The binding site on this cadherin domain-containing protein from Clupeocephala posed a mixed chemical problem. Its strands and loops presented acidic side chains and backbone groups, which are costly to bury without polar partners, while a nearby helical segment presented a tryptophan and smaller nonpolar residues. A nanobody (VHH) was varied against this surface, each mutant being built on and compared with the current lead. All structures were predicted, and all binding outcomes were computed from them rather than measured.

Target sequence: SILICNLSHGLFQTTSPSFMECLSENTPVDTVVFTSQATDADSGPNSYVEYSLRGPYGNKFSIGTVDGDVRLVGELDREELSNYTLTVVATDKGEPPLSSTMDVTMMVLDVNDNTPSFSQNIYDIEIEENTLTGTDVIQVFASDADEGTNGQIRFSISGGNTNADFRIDSVTGVISVAKQLDREARSSYSLVVQAADRGSSPRVDRTTVNIVFSGENWGDVARKDVRRFHINLLHRV

Starting nanobody: EVQLVESGGGLVQTGDSLRLSCAASGSNLGYNPFAWFRQAPGKQRELVARVAGLSDTEYADFAKVRFTISRDTAKQTVYLQMSSLRPEDTAVYYCAVKYRGDVYWGQGTQVTVSS

Predicted starting complex, target first:
């Protein structure tokens, strides 16, 4: 089921059996996340109650005995625990003391605080001038430690792609030749490739993919004379 | 420095198969153009097969049916699977890679096919 969260600070009546609240995992320590107030219609606002929390979460939450303020006292980590059920107990000063309880479920929300990161800062490759349209040239890789849409990565070419000669698969990161290449028109490319998460405020990383055309065909390479290289070296020096 | 190391050569009989390997190191070369050449005694070095990108391949006419070039881009290794070997396939087989306008060669691996 889909849970609808209310991120407001307010008073809760303890007569309700349960409530649901949302809390960002980056909420600062010492934040009051909600305030409890027990009221007794018969006694009015002068009733004295003392508040406590039942359960094991004293390392994360505390409650003020008198004011009922529930405070975050330890850092949240959604990977450690994604929700907390806090039982607030209000106890009067009667004889015998009487108590009432209220459960508050705190859902910890993921923050888009990790940036995608490419495996390499720069890629240098060569392709042949007769490379056909549709040929896969290289695959880039990136990762992001966030969960959900914040951790999903989409690739794009954000620069250097003159005439859209290359394309990238937004999911796999495979770059391929999109149009017939013309070495005389352009002898090299310096593609700016972007990895972005799919969060509401996307974070990005960029890498550069340098692509150059090879200067020699393989037939010419086979016939290259070692003495020609030796003669050229001597001539030049 | 770019280095190429061929392996997998040896002495075999007519009809046998061999798989040659070419391991590249010294730079990120997994997607660069690679080729296999061979040179028999007294003959010119000749292209056997080439690969570009992930899987763009081309073969010499004598190799089209019997030889297969492939690559493992993560290991930066290029292979030549040779089947139905004949005595005329006897040669030193060389691996080559194009990088930054230059061609780098391995030292070669000997393949000898006896009748």
């Amino acid at each position: 089921s889909i849970l609808i969260c209310n991120l407001s600070h307010g008073l809760f009546q303890t007569t309700s059996p349960s409530f649901m609240e949302c809390l960002s995992e980056n909420t600062p320590v010492d934040t009051v996340v909600f305030t409890s107030q027990a009221t007794d219609a018969d006694s009015g606002p002068n009733s004295y109650v003392e508040y406590s929390l039942r359960g094991p979460y004293g390392n994360k939450f505390s409650i003020g005995t008198v004011d009922g303020d529930v405070r975050l006292v330890g850092e949240l980590d959604r990977e450690e625990l994604s929700n907390y059920t806090l039982t607030v107990v209000a106890t009067d000063k009667g004889e015998p003391p009487l108590s009432s309880t209220m459960d508050v479920t705190m859902m910890v929300l993921d923050v888009n605080d990790n940036t995608p990161s490419f495996s390499q800062n720069i890629y240098d490759i060569e392709i042949e001038e007769n490379t056909l349209t549709g040929t896969d040239v290289i695959q880039v890789f990136a990762s992001d430690a966030d969960e959900g849409t914040n951790g999903q990565i989409r690739f794009s070419i954000s620069g250097g792609n003159t005439n859209a000669d290359f394309r990238i698969d937004s999911v796999t990161g495979v770059i391929s030749v999109a149009k017939q290449l013309d070495r005389e028109a352009r002898s090299s490319y310096s593609l700016v490739v972007q990895a972005a998460d799919r969060g509401s405020s996307p974070r990005v990383d960029r890498t550069t993919v340098n692509i150059v055309f090879s200067g020699e065909n393989w037939g010419d390479v086979a016939r290259k004379d070692v003495r020609r290289f030796h003669i050229n070296l001597l001539h030049r020096v | 420095e770019v280095q190429l190391v061929e392996s997998g050569g040896g002495l075999v009989q007519t009809g046998d198969s061999l798989r040659l390997s070419c391991a590249a190191s010294g730079s990120n070369l997994g997607y660069n153009p690679f080729a296999w050449f061979r040179q028999a005694p007294g003959k010119q070095r000749e292209l056997v097969a080439r690969v570009a990108g992930l899987s763009d391949t081309e073969y010499a006419d004598f190799a089209k049916v019997r030889f297969t070039i492939s690559r493992d881009t993560a290991k930066q290794t290029v292979y030549l699977q040779m089947s139905s070997l004949r005595p005329e396939d006897t040669a030193v087989y060389y691996c080559a890679v194009k990088y930054r306008g230059d061609v780098y060669w391995g030292q070669g691996t000997q393949v000898t096919v006896s009748s």

Residues were numbered sequentially along each chain, not by an antibody scheme. In the starting model, binder A35, F37, L47, R50, A96 and K98 surrounded target W218, while binder V103 and W105 rested against target V221.

### Mutant 1: N28Q/F34L

The modelled interface after N28Q/F34L was plausibly as stable as before. In CDR1, binder N28 had hydrogen-bonded to target Q120, which the longer glutamine only brushed. Binder residue 34 was marginal to target W218 as either phenylalanine or leucine. New packing of binder P33 on target W218 and binder W105 on target V226 may have offset the lost bond. The starting design remained the current lead.

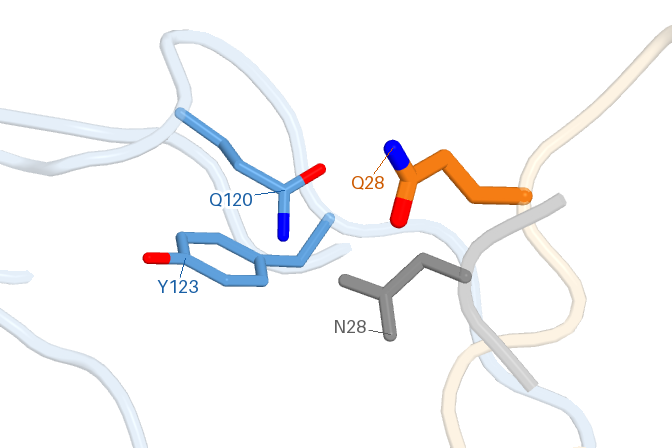
The N28Q change near target Q120 and Y123, with the old side chain gray, the new one orange and target residues blue. Here and below, any dashes link polar atoms that lie close in one sampled model; the discussion ignores those that don't recur across predictions.

### Mutant 2: N32E/Y99H/R100L

After N32E/Y99H/R100L, the binder was predicted to bind tighter. In CDR1, binder N32 had only skimmed the target strand from D124 to E126, whereas its glutamate replacement hydrogen-bonded to the backbone of target E126. In CDR3, R100L exchanged a salt bridge with target D124 for packing against D124 and I125, preserving the backbone hydrogen bond to target E126. Binder residue 99 stayed peripheral. The added bond and nonpolar contact may have outweighed an ion pair, although no change was tested alone. All three were carried forward.

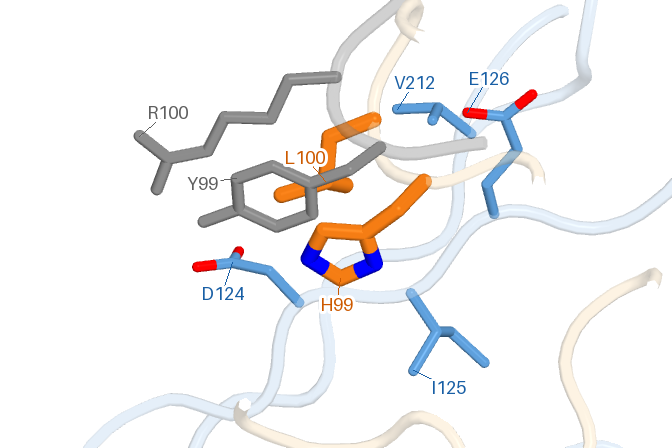
The R100L and Y99H changes with target D124, I125, E126 and V212.

### Mutant 3: P33S/L54G

The P33S/L54G mutant's predicted grip on the target was far tighter than before. Binder P33 in CDR1 had lain against target E128 in the current lead. Serine kept that contact and added hydrogen bonds to target E128 and W218. Unlike proline, serine can donate hydrogen bonds, which probably suited a position beside a carboxylate.

In CDR2, binder L54 had already lost its initial contacts with target D136, and glycine only grazed that residue. Packing also appeared between binder E32 and target E126, and between binder V103 and target W218. The serine offered the more visible explanation, but the contributions were not separated. Both changes entered the current lead.

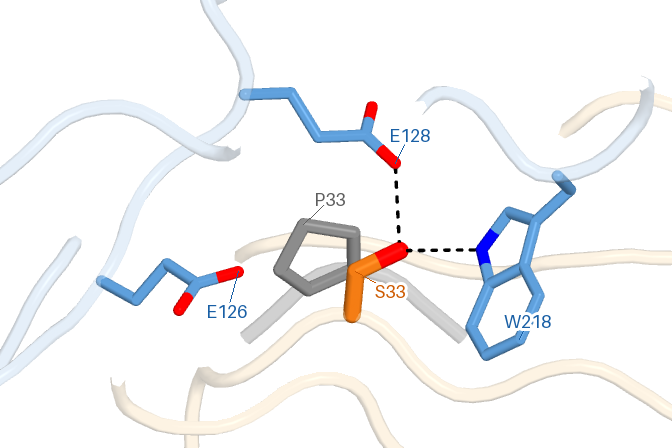
The P33S change with target E126, E128 and W218.

### Mutant 4: K98M/V103A

The interface after K98M/V103A was predicted to be far less stable. In CDR3, binder K98 had formed a salt bridge with target E128, hydrogen-bonded to the backbone of target E216 and lain along target W218. Binder V103 had covered target W218 and V221. The mutant could not be placed reliably, so its contacts were unknown. Methionine lacks lysine's charged tip and alanine offers less surface than valine, and either loss could have mattered. Neither change was kept.

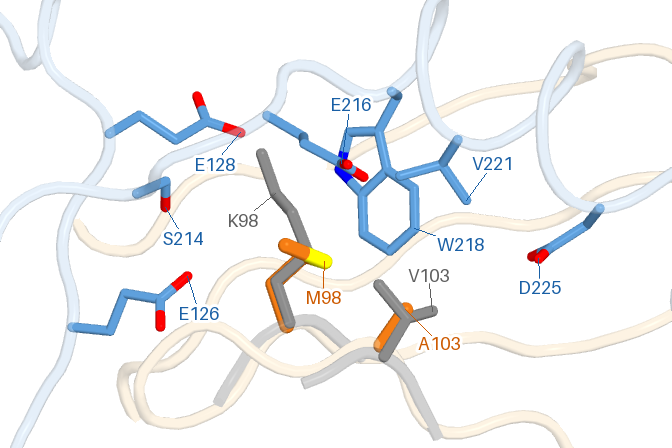
K98M/V103A overlaid on the current lead's pose, with target residues including E128, E216, W218 and V221.

### Mutant 5: R50I/G101A

After R50I/G101A, the binder was expected to bind far more loosely. Isoleucine preserved the packing of binder R50, in CDR2, against target W218 but lost its salt bridge with target E128. Binder S33 also lost its hydrogen bond and packing with that glutamate. In CDR3, binder A101 retained glycine's backbone bond to target E126. The contacts therefore suggested a disrupted polar network around target E128, although a cost from the alanine could not be excluded. The current lead was retained.

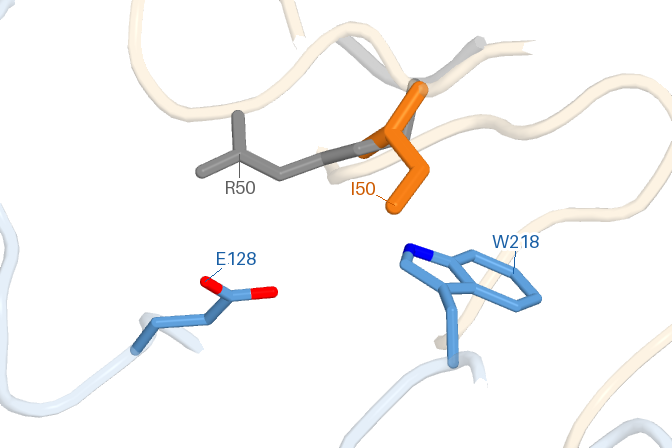
The R50I change with target E128 and W218.

### Mutant 6: V97D/K98I

The V97D/K98I mutant's computed grip was far looser than the current lead's, and no dependable binding geometry emerged. Isoleucine could not supply the polar bonds that binder K98 had made to target E128 and E216. Its CDR3 neighbour V97 had scarcely contacted target W218, but aspartate there may have put charge into a nonpolar setting. The mutant was discarded.

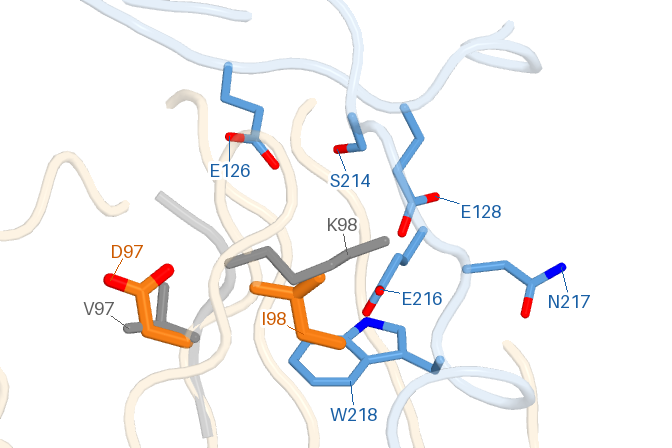
V97D/K98I overlaid on the current lead's pose, with target residues including E128, E216 and W218.

### Mutant 7: F34V/A52L

The modelled interface after F34V/A52L was plausibly far less stable. Binder F34 in CDR1 and A52 in CDR2 had made only glancing contact with target W218 and E128, respectively, and the mutant's placement was uncertain. The contacts did not explain the result, though altered side-chain sizes might have disturbed the loops' internal support. Neither change was adopted.

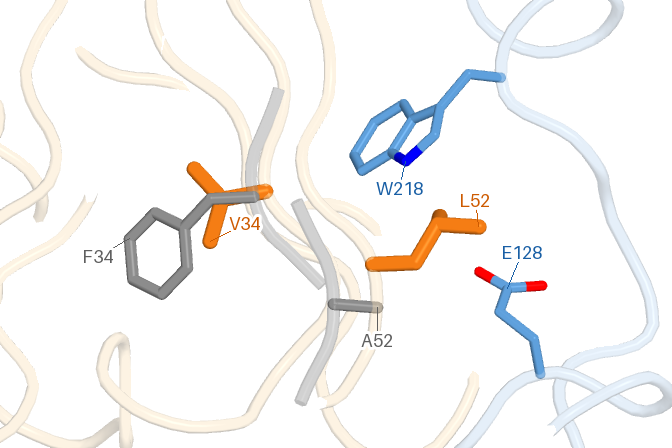
The F34V and A52L changes with target E128 and W218.

### Mutant 8: E32K/K98R/L100N

After E32K/K98R/L100N, predicted binding was far looser, with no trustworthy model of the complex. E32K reversed the charge of a CDR1 residue that had bonded to the backbone of target E126. In CDR3, K98R kept the charge that had paired with target E128 but enlarged the group carrying it, and L100N put a polar amide where leucine had met target D124 and I125. Added positive charge was thus no guarantee of a better fit to this acidic site. The current lead stood.

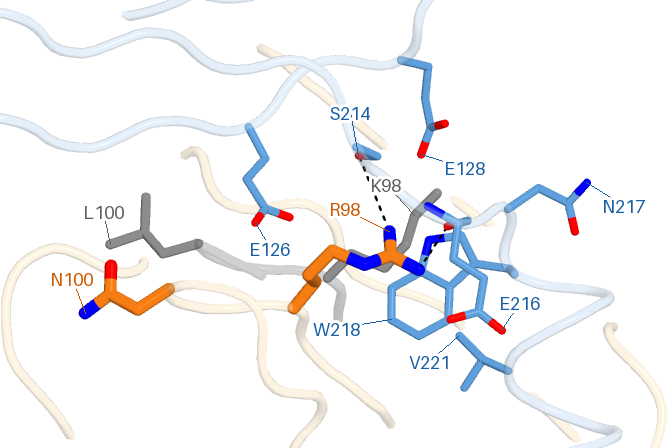
The K98R and L100N changes with target residues including E126, E128, E216 and W218.

### Mutant 9: Y31W/F34R/G53D

The Y31W/F34R/G53D mutant's grip was predicted to be far looser than before. Binder Y31 in CDR1 had lain across target D136, V137, I138 and Q139. Binder F34 had only grazed target W218, as had G53, in CDR2, target T135 and D136. New contacts could not be assigned with confidence. Tryptophan's bulk, burial of arginine, or repulsion between the new aspartate and target D136 were all possible causes. The changes were dropped.

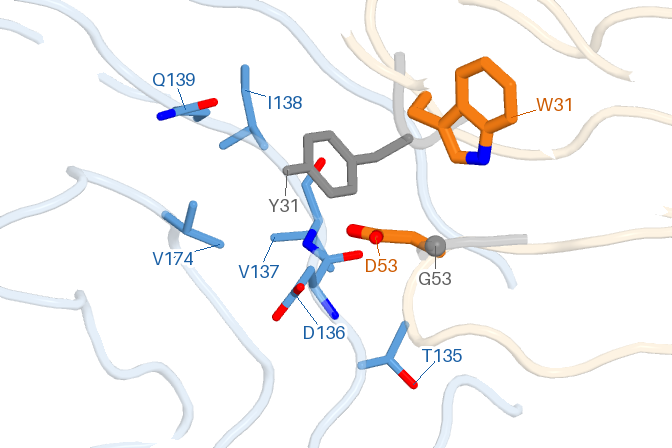
Y31W and G53D overlaid on the current lead's pose, with target T135 through Q139 and V174.

### Mutant 10: Y31N/S33P/V103T

The computed interface after Y31N/S33P/V103T was far less stable, and the binder's orientation was unresolved. Y31N removed the ring that had covered target D136 through Q139, while S33P removed the serine that had bonded to target E128 and W218. V103T introduced a hydroxyl where valine had met target W218 and V221. Each could have contributed, and none was carried forward.

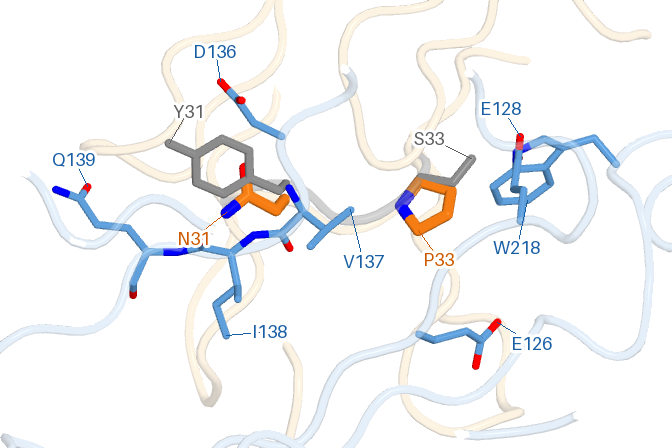
Y31N and S33P overlaid on the current lead's pose, with target residues including E128, I138 and W218.

### Mutant 11: N28D/S33P/L100R

After N28D/S33P/L100R, the binder was predicted to bind more loosely. Binder D28 kept the hydrogen bond to target Q120 but lost packing against target I138. The restored proline touched target E126 and E128 without serine's hydrogen bonds, and the restored arginine regained its salt bridge to target D124 at the expense of leucine's packing.

Elsewhere, binder E32 and V103 lost packing with target E126 and W218, respectively. Gains that included a backbone bond between binder G54 and target D136 apparently did not compensate. The result was consistent with useful roles for binder S33 and L100, without isolating either, and the current lead was unchanged.

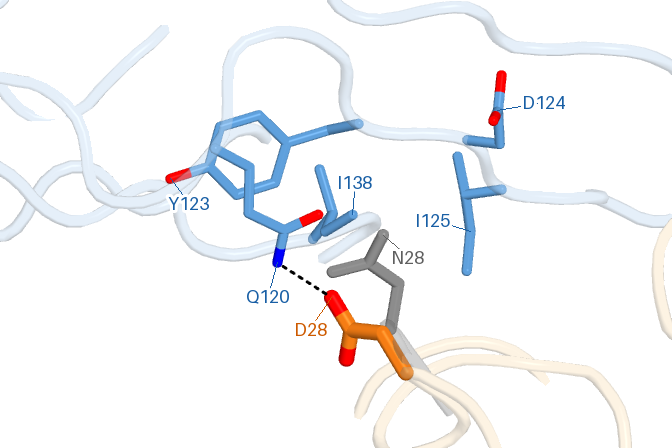
The N28D change with target residues including Q120, Y123 and I138.

### Mutant 12: Y31F/A35L/R50S

The Y31F/A35L/R50S mutant's expected grip was far looser than before, and modelling gave no credible arrangement of the pair. Y31F removed only a hydroxyl from the ring near target I138. A35L enlarged a CDR1 residue already against target W218, possibly crowding it, while R50S removed a salt-bridge partner of target E128. The tyrosine hydroxyl's importance therefore remained open. The mutant was set aside.

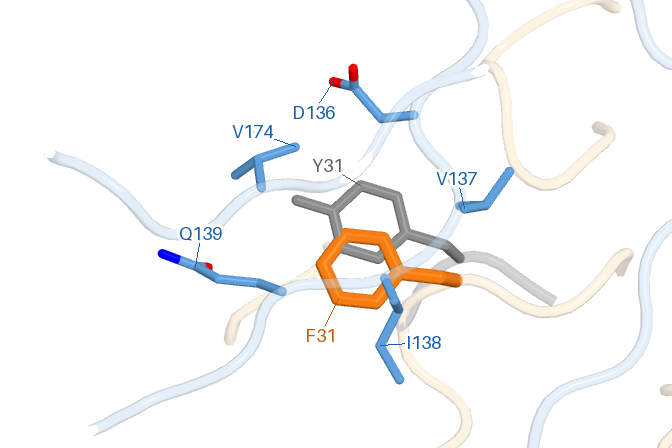
Y31F overlaid on the current lead's pose, with target D136 through Q139 and V174.

### Mutant 13: Y31T/R50L/L100I

The predicted interface after Y31T/R50L/L100I was plausibly far less stable. With no reliable complex to inspect, the causes could only be inferred. Threonine offered less surface than binder Y31 had spread over target D136 through Q139, and leucine could not replace the charge of binder R50 beside target E128. L100I altered side-chain branching next to target D124 and I125. The current lead was kept.

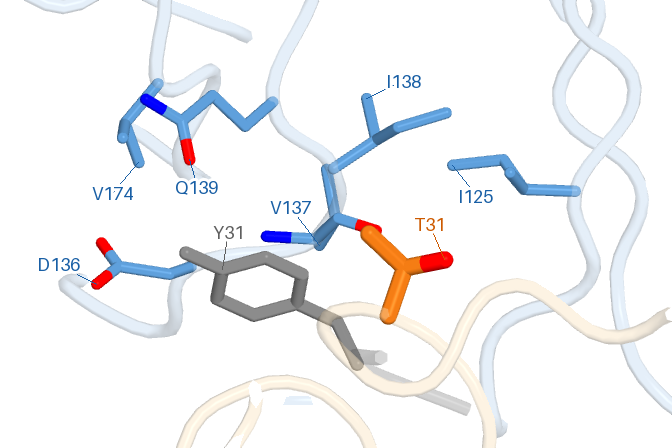
Y31T overlaid on the current lead's pose, with target I125, D136 through Q139 and V174.

### Mutant 14: D56V/A96Y/L100Y

After D56V/A96Y/L100Y, the binder was computed to bind far more loosely, with no well-defined position on the target. Binder D56 in CDR2 had hardly reached target L132. In CDR3, binder A96 had sat against target W218, and binder L100 against target D124 and I125. Tyrosine may have been too large, especially in place of alanine. These changes were not retained.

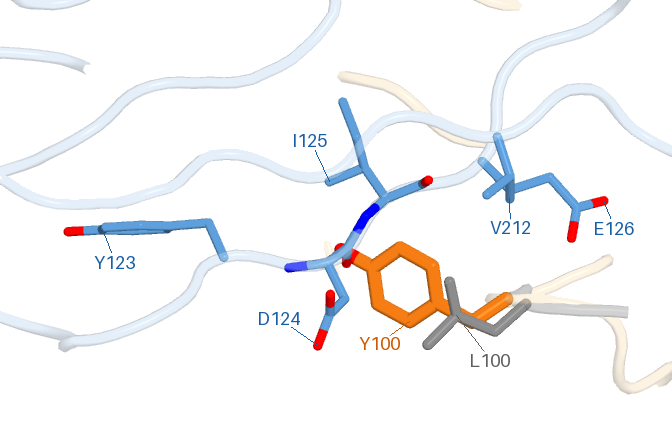
L100Y overlaid on the current lead's pose, with target Y123 through E126 and V212.

### Final design and target preferences

The best design was mutant 3, carrying N32E/P33S/L54G/Y99H/R100L relative to the start. It was predicted to bind far better than the starting nanobody, with moderate confidence in the modelled interface.

Final sequence: EVQLVESGGGLVQTGDSLRLSCAASGSNLGYESFAWFRQAPGKQRELVARVAGGSDTEYADFAKVRFTISRDTAKQTVYLQMSSLRPEDTAVYYCAVKHLGDVYWGQGTQVTVSS

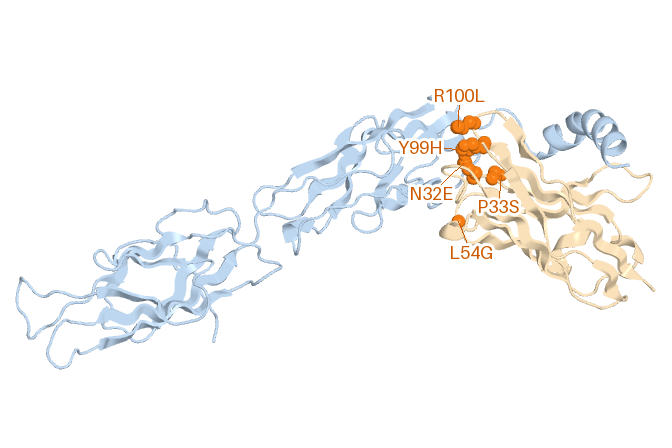
The final complex, with the target pale blue, the binder pale orange and side chains differing from the start as orange spheres.

The predictions favored a polar cluster around target E128, with binder R50 and K98 supplying positive charge and S33 a small hydrogen-bonding partner. All three also contacted target W218. Around that tryptophan and its helix, the preferred design had small side chains at binder A35 and A96 and larger nonpolar ones at F37, L47, V103 and W105, although the framework positions among these were never varied. Along the strands, it used binder E32 and the backbones of L100 and G101 to bond with target E126, the leucine side chain to cover target D124 and I125, and aromatic binder Y31 to span target D136 through Q139.

Every mutant that replaced binder Y31, R50 or K98, restored proline at 33, or enlarged A35 or A96 was predicted to bind more weakly, though always alongside other changes. Within that limit, the predictions favored preserving the charged and hydrogen-bonding partners of target E128, keeping nonpolar cover on the strands, and avoiding extra bulk beside target W218.